# Substitutions in a minibinder against YdeE

The surface covered by this binder lay on the putative transcriptional regulator YdeE, from Paenibacillaceae. It comprised a helix rich in glycine and tryptophan, a second helical stretch bearing a phenylalanine, a tyrosine on a strand, and a loop with proline and glutamate side by side. All structures and all gains or losses in binding described here were computed, and none was checked by experiment.

Target sequence: MNSGAGDKMVSLDSFKLIGIDVRTTNQAEVSGQGKIGELWGRFWSADVQGALAKAAQEGDARVYGCYTDYENGAAGEYTILIGRMAGQAEDVPIGLTTVHVPAAKYAVFTTRRGPFGEVVHEAWQRIWEWASSSSEWERTYTGDFELYDERSADPENAVVDIYIAVK

Starting binder, 89 residues: MSRLEREEVEALRRIARKLERGEALTGREQKALKEVLAKYQDDLPEPLRKDARKLVRWLQYPGFGYYAYPPYKELFLRVIREVLRVIER

Backbone model:
Amino acid sequence: MNSGAGDKMVSLDSFKLIGIDVRTTNQAEVSGQGKIGELWGRFWSADVQGALAKAAQEGDARVYGCYTDYENGAAGEYTILIGRMAGQAEDVPIGLTTVHVPAAKYAVFTTRRGPFGEVVHEAWQRIWEWASSSSEWERTYTGDFELYDERSADPENAVVDIYIAVK
Amino acid sequence: MSRLEREEVEALRRIARKLERGEALTGREQKALKEVLAKYQDDLPEPLRKDARKLVRWLQYPGFGYYAYPPYKELFLRVIREVLRVIER
């Protein structure tokens, strides 16, 4: 796949995700002090999966890796939440948290098919290249997310869409 | 065993116990796992050698947590256990 800019543009209304989160920086993630891999490990634990089965939107098994609360765009701290679309219940189970993602326009970048880590990493490299060179669209940092649906059920042969909020 | 090999064994044993208990690995543990698997991957018999090479490739991208993904957790454990056997020989 050679699409260097977003493959399509999508506008979404606001939505709420429920899951687990951590505060980190890109520098921490590359330095061996990263927290995202540990967060994914916690996400798959029986406790978190059990809580999500009760609190997430029934019938929607998609998983989101959602980046919010940027302090200085890509250069500073941000929060990543790994979770699912929140269900109807008002109470948040112990151990989970929520994030509200505001309505936004998104440039959507689709990975090539392949191993999760490799293809998501490659797509982020394309996104950063596009962001540094684009005059048409500007990142808003209001909430960006990776969407893991049935196309990503096989970690060896996944396709993942990455939504980048723009204006 | 050398002091380095002893440290590698202790790290792998701790990691294996955490995986068996469904516990998440820290970034440092994932890095140690990658480094030790990469060091010994070619000493493994097939098919585990091919599996180990795959796991090392996956661990290049630690932000995804491959070791904890349910379809692959047992594969990590099998490879770790064989590396332990190789080192302790």

The binder met this surface mainly through a loop running from its Tyr61 to Pro70. Each design was made from the best one so far, called the parent.

## Leu25 to Lys

Changing the binder's Leu25 to Lys gave a design predicted to bind much worse. This loop leucine had only grazed the target's Glu38. Although lysine could in principle pair with that glutamate, the variant could not be placed reliably on the target, and so slight an original contact did not explain the loss.

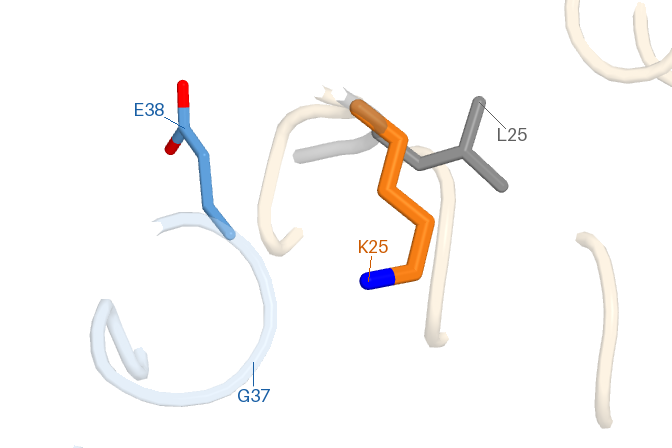
Leu25 to Lys beside target Gly37 and Glu38, with the old side chain in gray, the new one in orange and target residues in blue. Each close-up shows one of several predicted models, with close polar atoms joined by dashes; the text goes by what most predictions agree on, which may be fewer bonds.

## Pro70 to Leu

With Pro70 changed to Leu, the design was expected to be a weaker binder. The proline had rested against the target's Trp44, and no dependable binding arrangement emerged without it. Proline restricts the backbone, so it may have helped shape the end of the binder's loop.

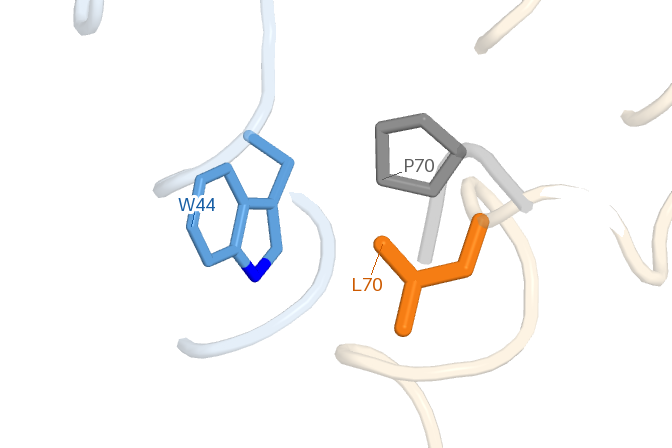
Pro70 to Leu, shown with target Trp44.

## Tyr69 to Arg

The design carrying Tyr69 to Arg was predicted to bind much better, and it became the parent. In the binder's loop, tyrosine had touched the target's Trp44 and Pro155, whereas arginine lay against Trp44 alone. The backbone of binder Phe64 gained a hydrogen bond to Trp44, while that of Gly63 lost one to target Trp40. Arginine's flat, positively charged end often sits well against aromatic rings, which may have contributed along with the altered backbone bonding.

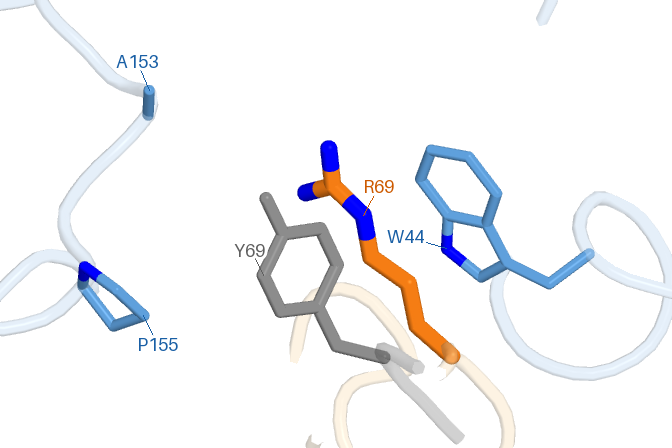
Tyr69 to Arg among target Trp44, Ala153 and Pro155.

## Arg69 to Leu

Replacing the new Arg69 with Leu was expected to make a much weaker binder. Like tyrosine, leucine touched both Trp44 and Pro155 of the target. Binder Gly63 and Tyr66 gained hydrogen bonds, but Arg57 lost its salt bridge to target Glu156, and binder Gln30 and Trp58 parted from target Gly37 and Pro155, respectively. A hydrophobic residue here may have seated the loop differently, at the expense of the binder's helices.

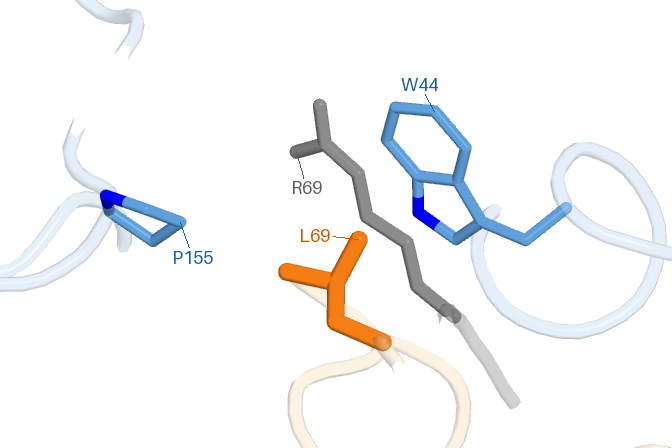
Arg69 to Leu beside target Trp44 and Pro155.

## Leu48 to Ala, Phe64 to Met and Tyr66 to Leu

Together, Leu48 to Ala, Phe64 to Met and Tyr66 to Leu gave a design predicted to bind better, and all three were carried forward. Position 48, in the binder's third helix, had no lasting target contact before or after. Met64 took phenylalanine's place against the target's Trp40, Phe116 and Tyr148 and kept the backbone hydrogen bond to Trp44. Leu66 still touched target Pro155 but no longer reached Phe116. Flexible methionine may have fitted the aromatic pocket more comfortably, although no substitution could be credited separately.

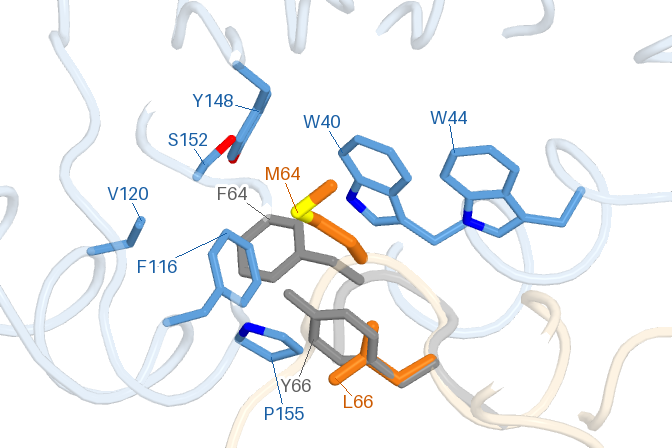
Phe64 to Met and Tyr66 to Leu, with target residues including Trp40, Trp44, Phe116, Tyr148 and Pro155.

## Arg28 to Glu, Gly63 to Glu and Arg69 to Gln

A design combining Arg28 to Glu, Gly63 to Glu and Arg69 to Gln was predicted to bind worse. Glu28, in the second helix, kept a hydrogen bond to target Gln33 and also leaned against it. Glu63 retained the backbone bond to target Trp40, present again in this parent, and added contact with Ile36. Gln69 stayed on target Trp44. The contacts thus showed no obvious defect, but a more negative binder may have been poorly matched to a site with several glutamates.

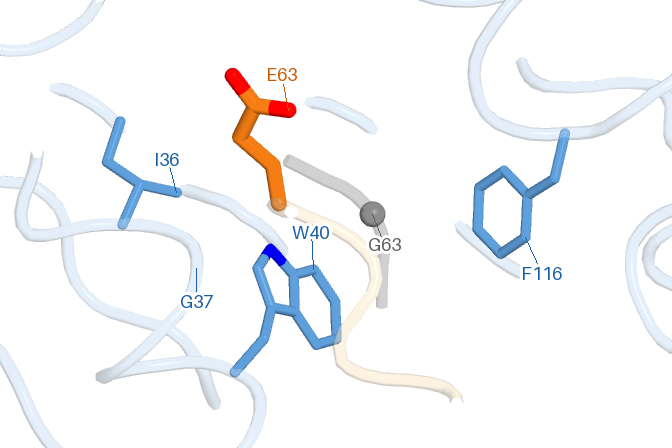
Gly63 to Glu near target Ile36, Gly37, Trp40 and Phe116.

## Trp58 to His, Tyr61 to Ser and Met64 to Leu

Trp58 to His, Tyr61 to Ser and Met64 to Leu were jointly expected to give a much weaker binder. His58, in the third helix, preserved tryptophan's contacts and also reached target Pro115 and Phe116, while Leu64 kept methionine's partners. The short Ser61 touched target Gly117 but gave up Glu118 and His121.

Elsewhere, binder Arg28 and Lys31 gained contacts around target Gly32, but binder Ala24 left target Arg42, and the salt bridge from Arg57 to target Glu156 broke. Losing that bridge and the tyrosine ring were plausible costs, though neither was isolated.

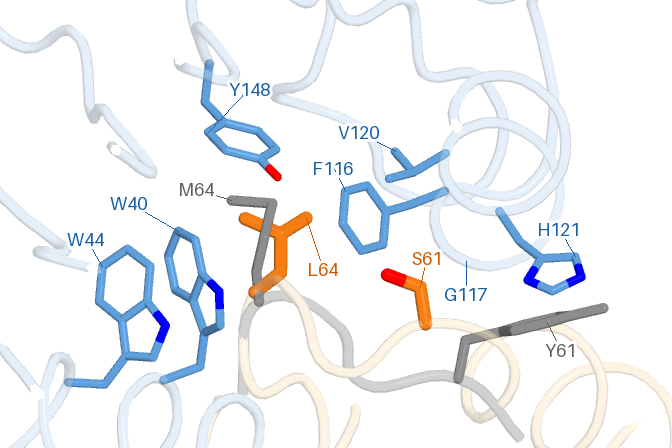
Met64 to Leu and Tyr61 to Ser, with target residues including Trp40, Phe116, Gly117, His121 and Tyr148.

## Gln30 to Asn

After Gln30 was shortened to Asn, the design was predicted to bind worse. Glutamine had reached from the binder's second helix to the target's Gly37, while asparagine made no persistent contact. Glycine leaves a helix's backbone exposed, and a side chain one carbon shorter probably could not reach it.

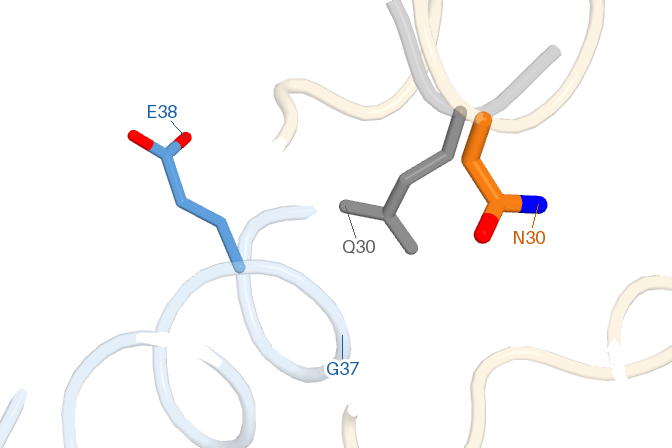
Gln30 to Asn beside target Gly37 and Glu38.

## Met64 to Glu, Leu66 to Met and Tyr72 to Phe

The design with Met64 to Glu, Leu66 to Met and Tyr72 to Phe was predicted to bind much worse, and its position on the target was uncertain. In the parent, Leu66 and the fourth helix's Tyr72 had both touched target Pro155, while Met64 occupied the aromatic pocket. Burying a carboxylate is costly, which made Glu64 the likeliest cause, though the two milder substitutions could have contributed.

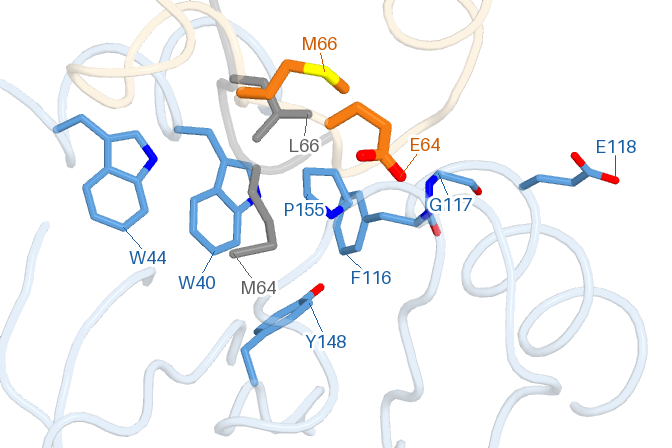
Met64 to Glu and Leu66 to Met, superimposed on the parent's pose, with target residues including Trp40, Phe116, Tyr148 and Pro155.

## Pro71 to Glu

Pro71 to Glu was expected to yield a weaker binder. Neither residue, in the binder's fourth helix, held a stable contact with the target, yet binder Tyr67 lost its hydrogen bond to the backbone of target Gly37. The proline may have acted indirectly by positioning the preceding loop.

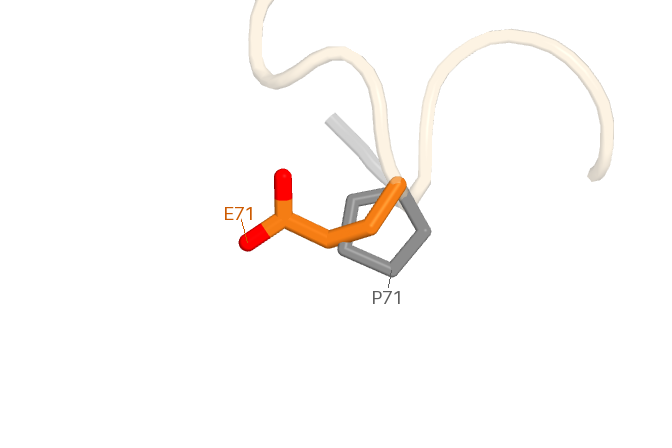
Pro71 to Glu, with no target residue near enough to appear.

## Gln60 to Lys

With Gln60 changed to Lys, the design was predicted to bind about as well as the parent, which was retained. Neither side chain engaged the target consistently from the third helix, so the added charge presumably faced solvent.

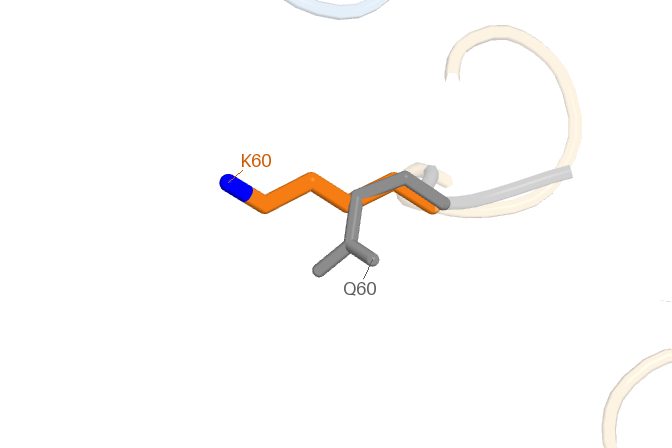
Gln60 to Lys, with no target residue within drawing range.

## Arg69 to Glu

Exchanging Arg69 for Glu gave a design predicted to bind worse. Glutamate still lay against the target's Trp44, but a negative group probably suited the electron-rich ring less well. Charge could not be the whole explanation, since neutral leucine had fared worse still. The position seemed to favor a polar side chain, preferably a positive one.

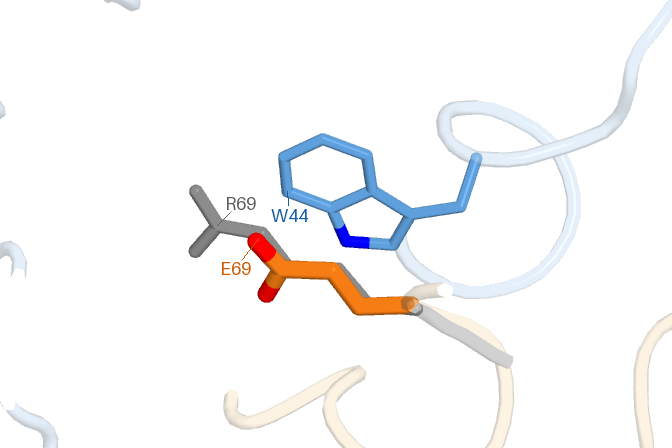
Arg69 to Glu next to target Trp44.

## Trp58 to Met, Gly63 to Asn and Met64 to Val

Combining Trp58 to Met, Gly63 to Asn and Met64 to Val was expected to produce a much weaker binder. Met58 still touched target Glu156 but lost the hydrogen bond to it and the contact with Pro155. Asn63 kept the backbone bond to target Trp40. Val64 reached only target Phe116, suggesting that this short, branched residue underfilled the pocket. Binder Lys54 replaced Arg57 as the salt bridge partner of Glu156, and Tyr72 added a hydrogen bond there, apparently without making up the difference.

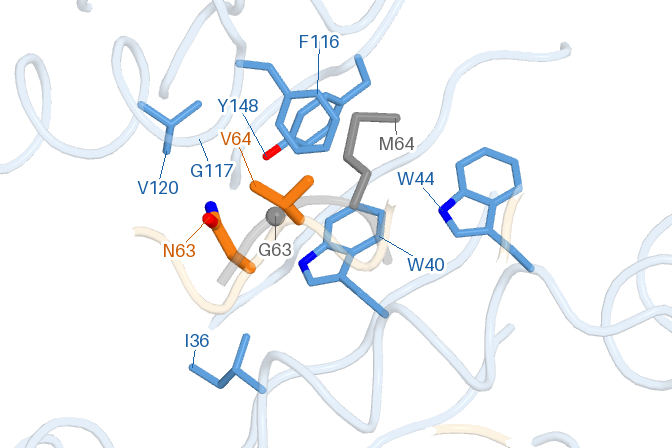
Met64 to Val and Gly63 to Asn, with target residues including Ile36, Trp40, Trp44, Phe116 and Tyr148.

## Ala24 to Lys

When Ala24 became Lys, the design was predicted to bind much worse. The small loop alanine had nestled against the target's Glu38, Gly41 and Arg42. Lysine touched only Glu38, and binder Gln30 lost contact with target Gly37. Its bulk, perhaps with repulsion from Arg42, probably pushed this part of the binder off the target helix.

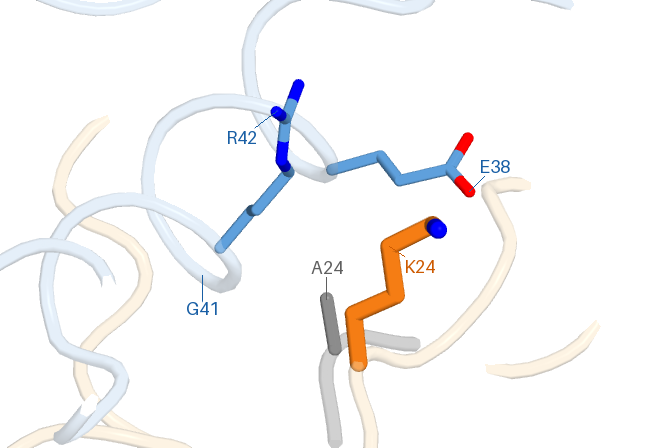
Ala24 to Lys beside target Glu38, Gly41 and Arg42.

## Ala24 to Thr, Pro62 to Ser and Met64 to Phe

The design bearing Ala24 to Thr, Pro62 to Ser and Met64 to Phe was expected to be a much weaker binder. Thr24 kept alanine's contacts and added a hydrogen bond to target Glu38. Ser62 lost proline's contact with target Ile36 and merely brushed Gly37. Phe64 kept target Trp40, Phe116 and the bond to Trp44, but met Gly117 and Val120 instead of Tyr148. Binder Tyr67 came away from target Gly37 and Gly41. The pattern suggested a shifted loop, without singling out a substitution.

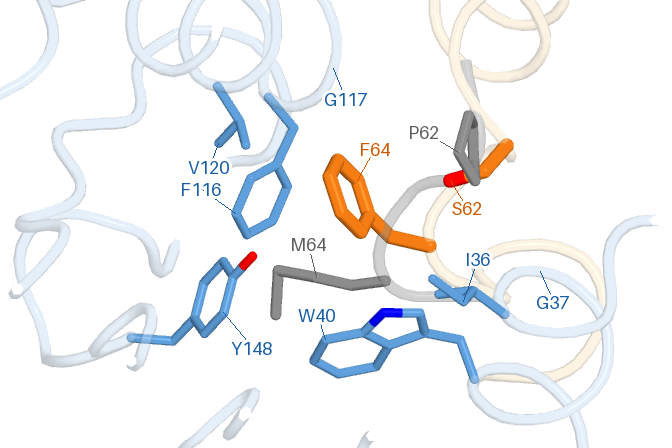
Met64 to Phe and Pro62 to Ser, with target residues including Ile36, Gly37, Trp40, Phe116, Val120 and Tyr148.

## Pro62 to Phe

Pro62 to Phe gave a design predicted to bind worse. Phenylalanine kept the contact with target Ile36 and extended to Gly37 and Trp40. The extra contact may have been outweighed by crowding or by the loss of proline's restraint on the loop.

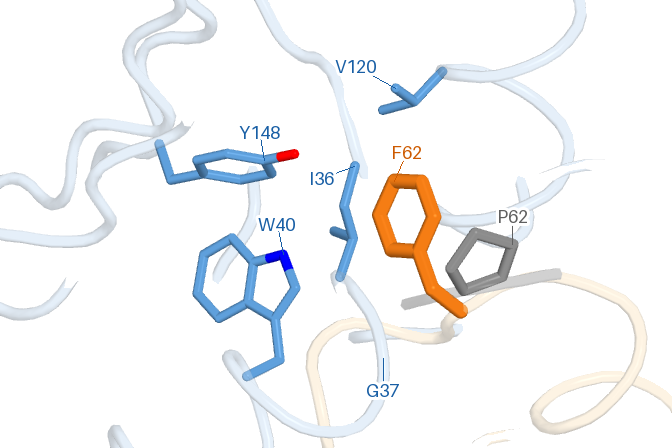
Pro62 to Phe among target Ile36, Gly37, Trp40, Val120 and Tyr148.

## The best design and what the target favored

The best design carried Leu48 to Ala, Phe64 to Met, Tyr66 to Leu and Tyr69 to Arg. It was predicted to bind much better than the starting binder, and its interface was modelled with confidence.

Final sequence: MSRLEREEVEALRRIARKLERGEALTGREQKALKEVLAKYQDDLPEPARKDARKLVRWLQYPGMGLYARPPYKELFLRVIREVLRVIER

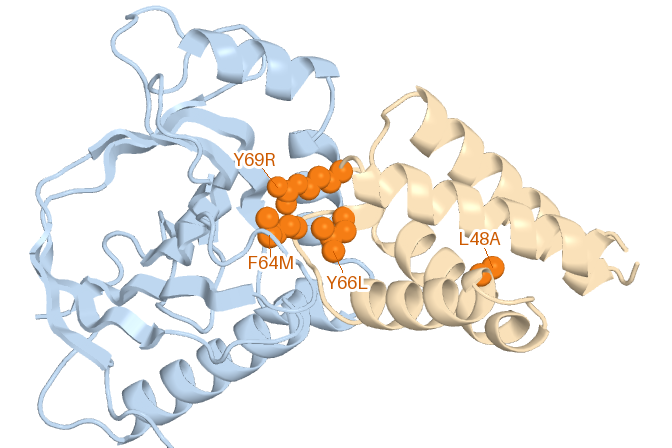
The final complex, with the target in pale blue, the binder in pale orange and the side chains that differ from the start as orange spheres.

The predictions favored a binder loop that set arginine at position 69 against target Trp44 and a sizeable hydrophobic residue at 64, methionine in the best design, among target Trp40, Phe116 and Tyr148. Along the target's glycine-rich helix, they favored a small residue at binder position 24 and the reach of glutamine at 30. Prolines at binder positions 62, 70 and 71 outperformed their replacements, probably by holding the loop's shape.

The best design also kept Tyr61 against target Glu118 and His121, Tyr67 bonded to target Gly37, and Arg57 and Trp58 engaged with target Glu156, although none was varied alone. The predictions argued against lysine at 24 or 25 and against tyrosine, leucine or glutamate at 69. Less directly, they disfavored a charged or short side chain at 64, and new contacts gained at the cost of established ones.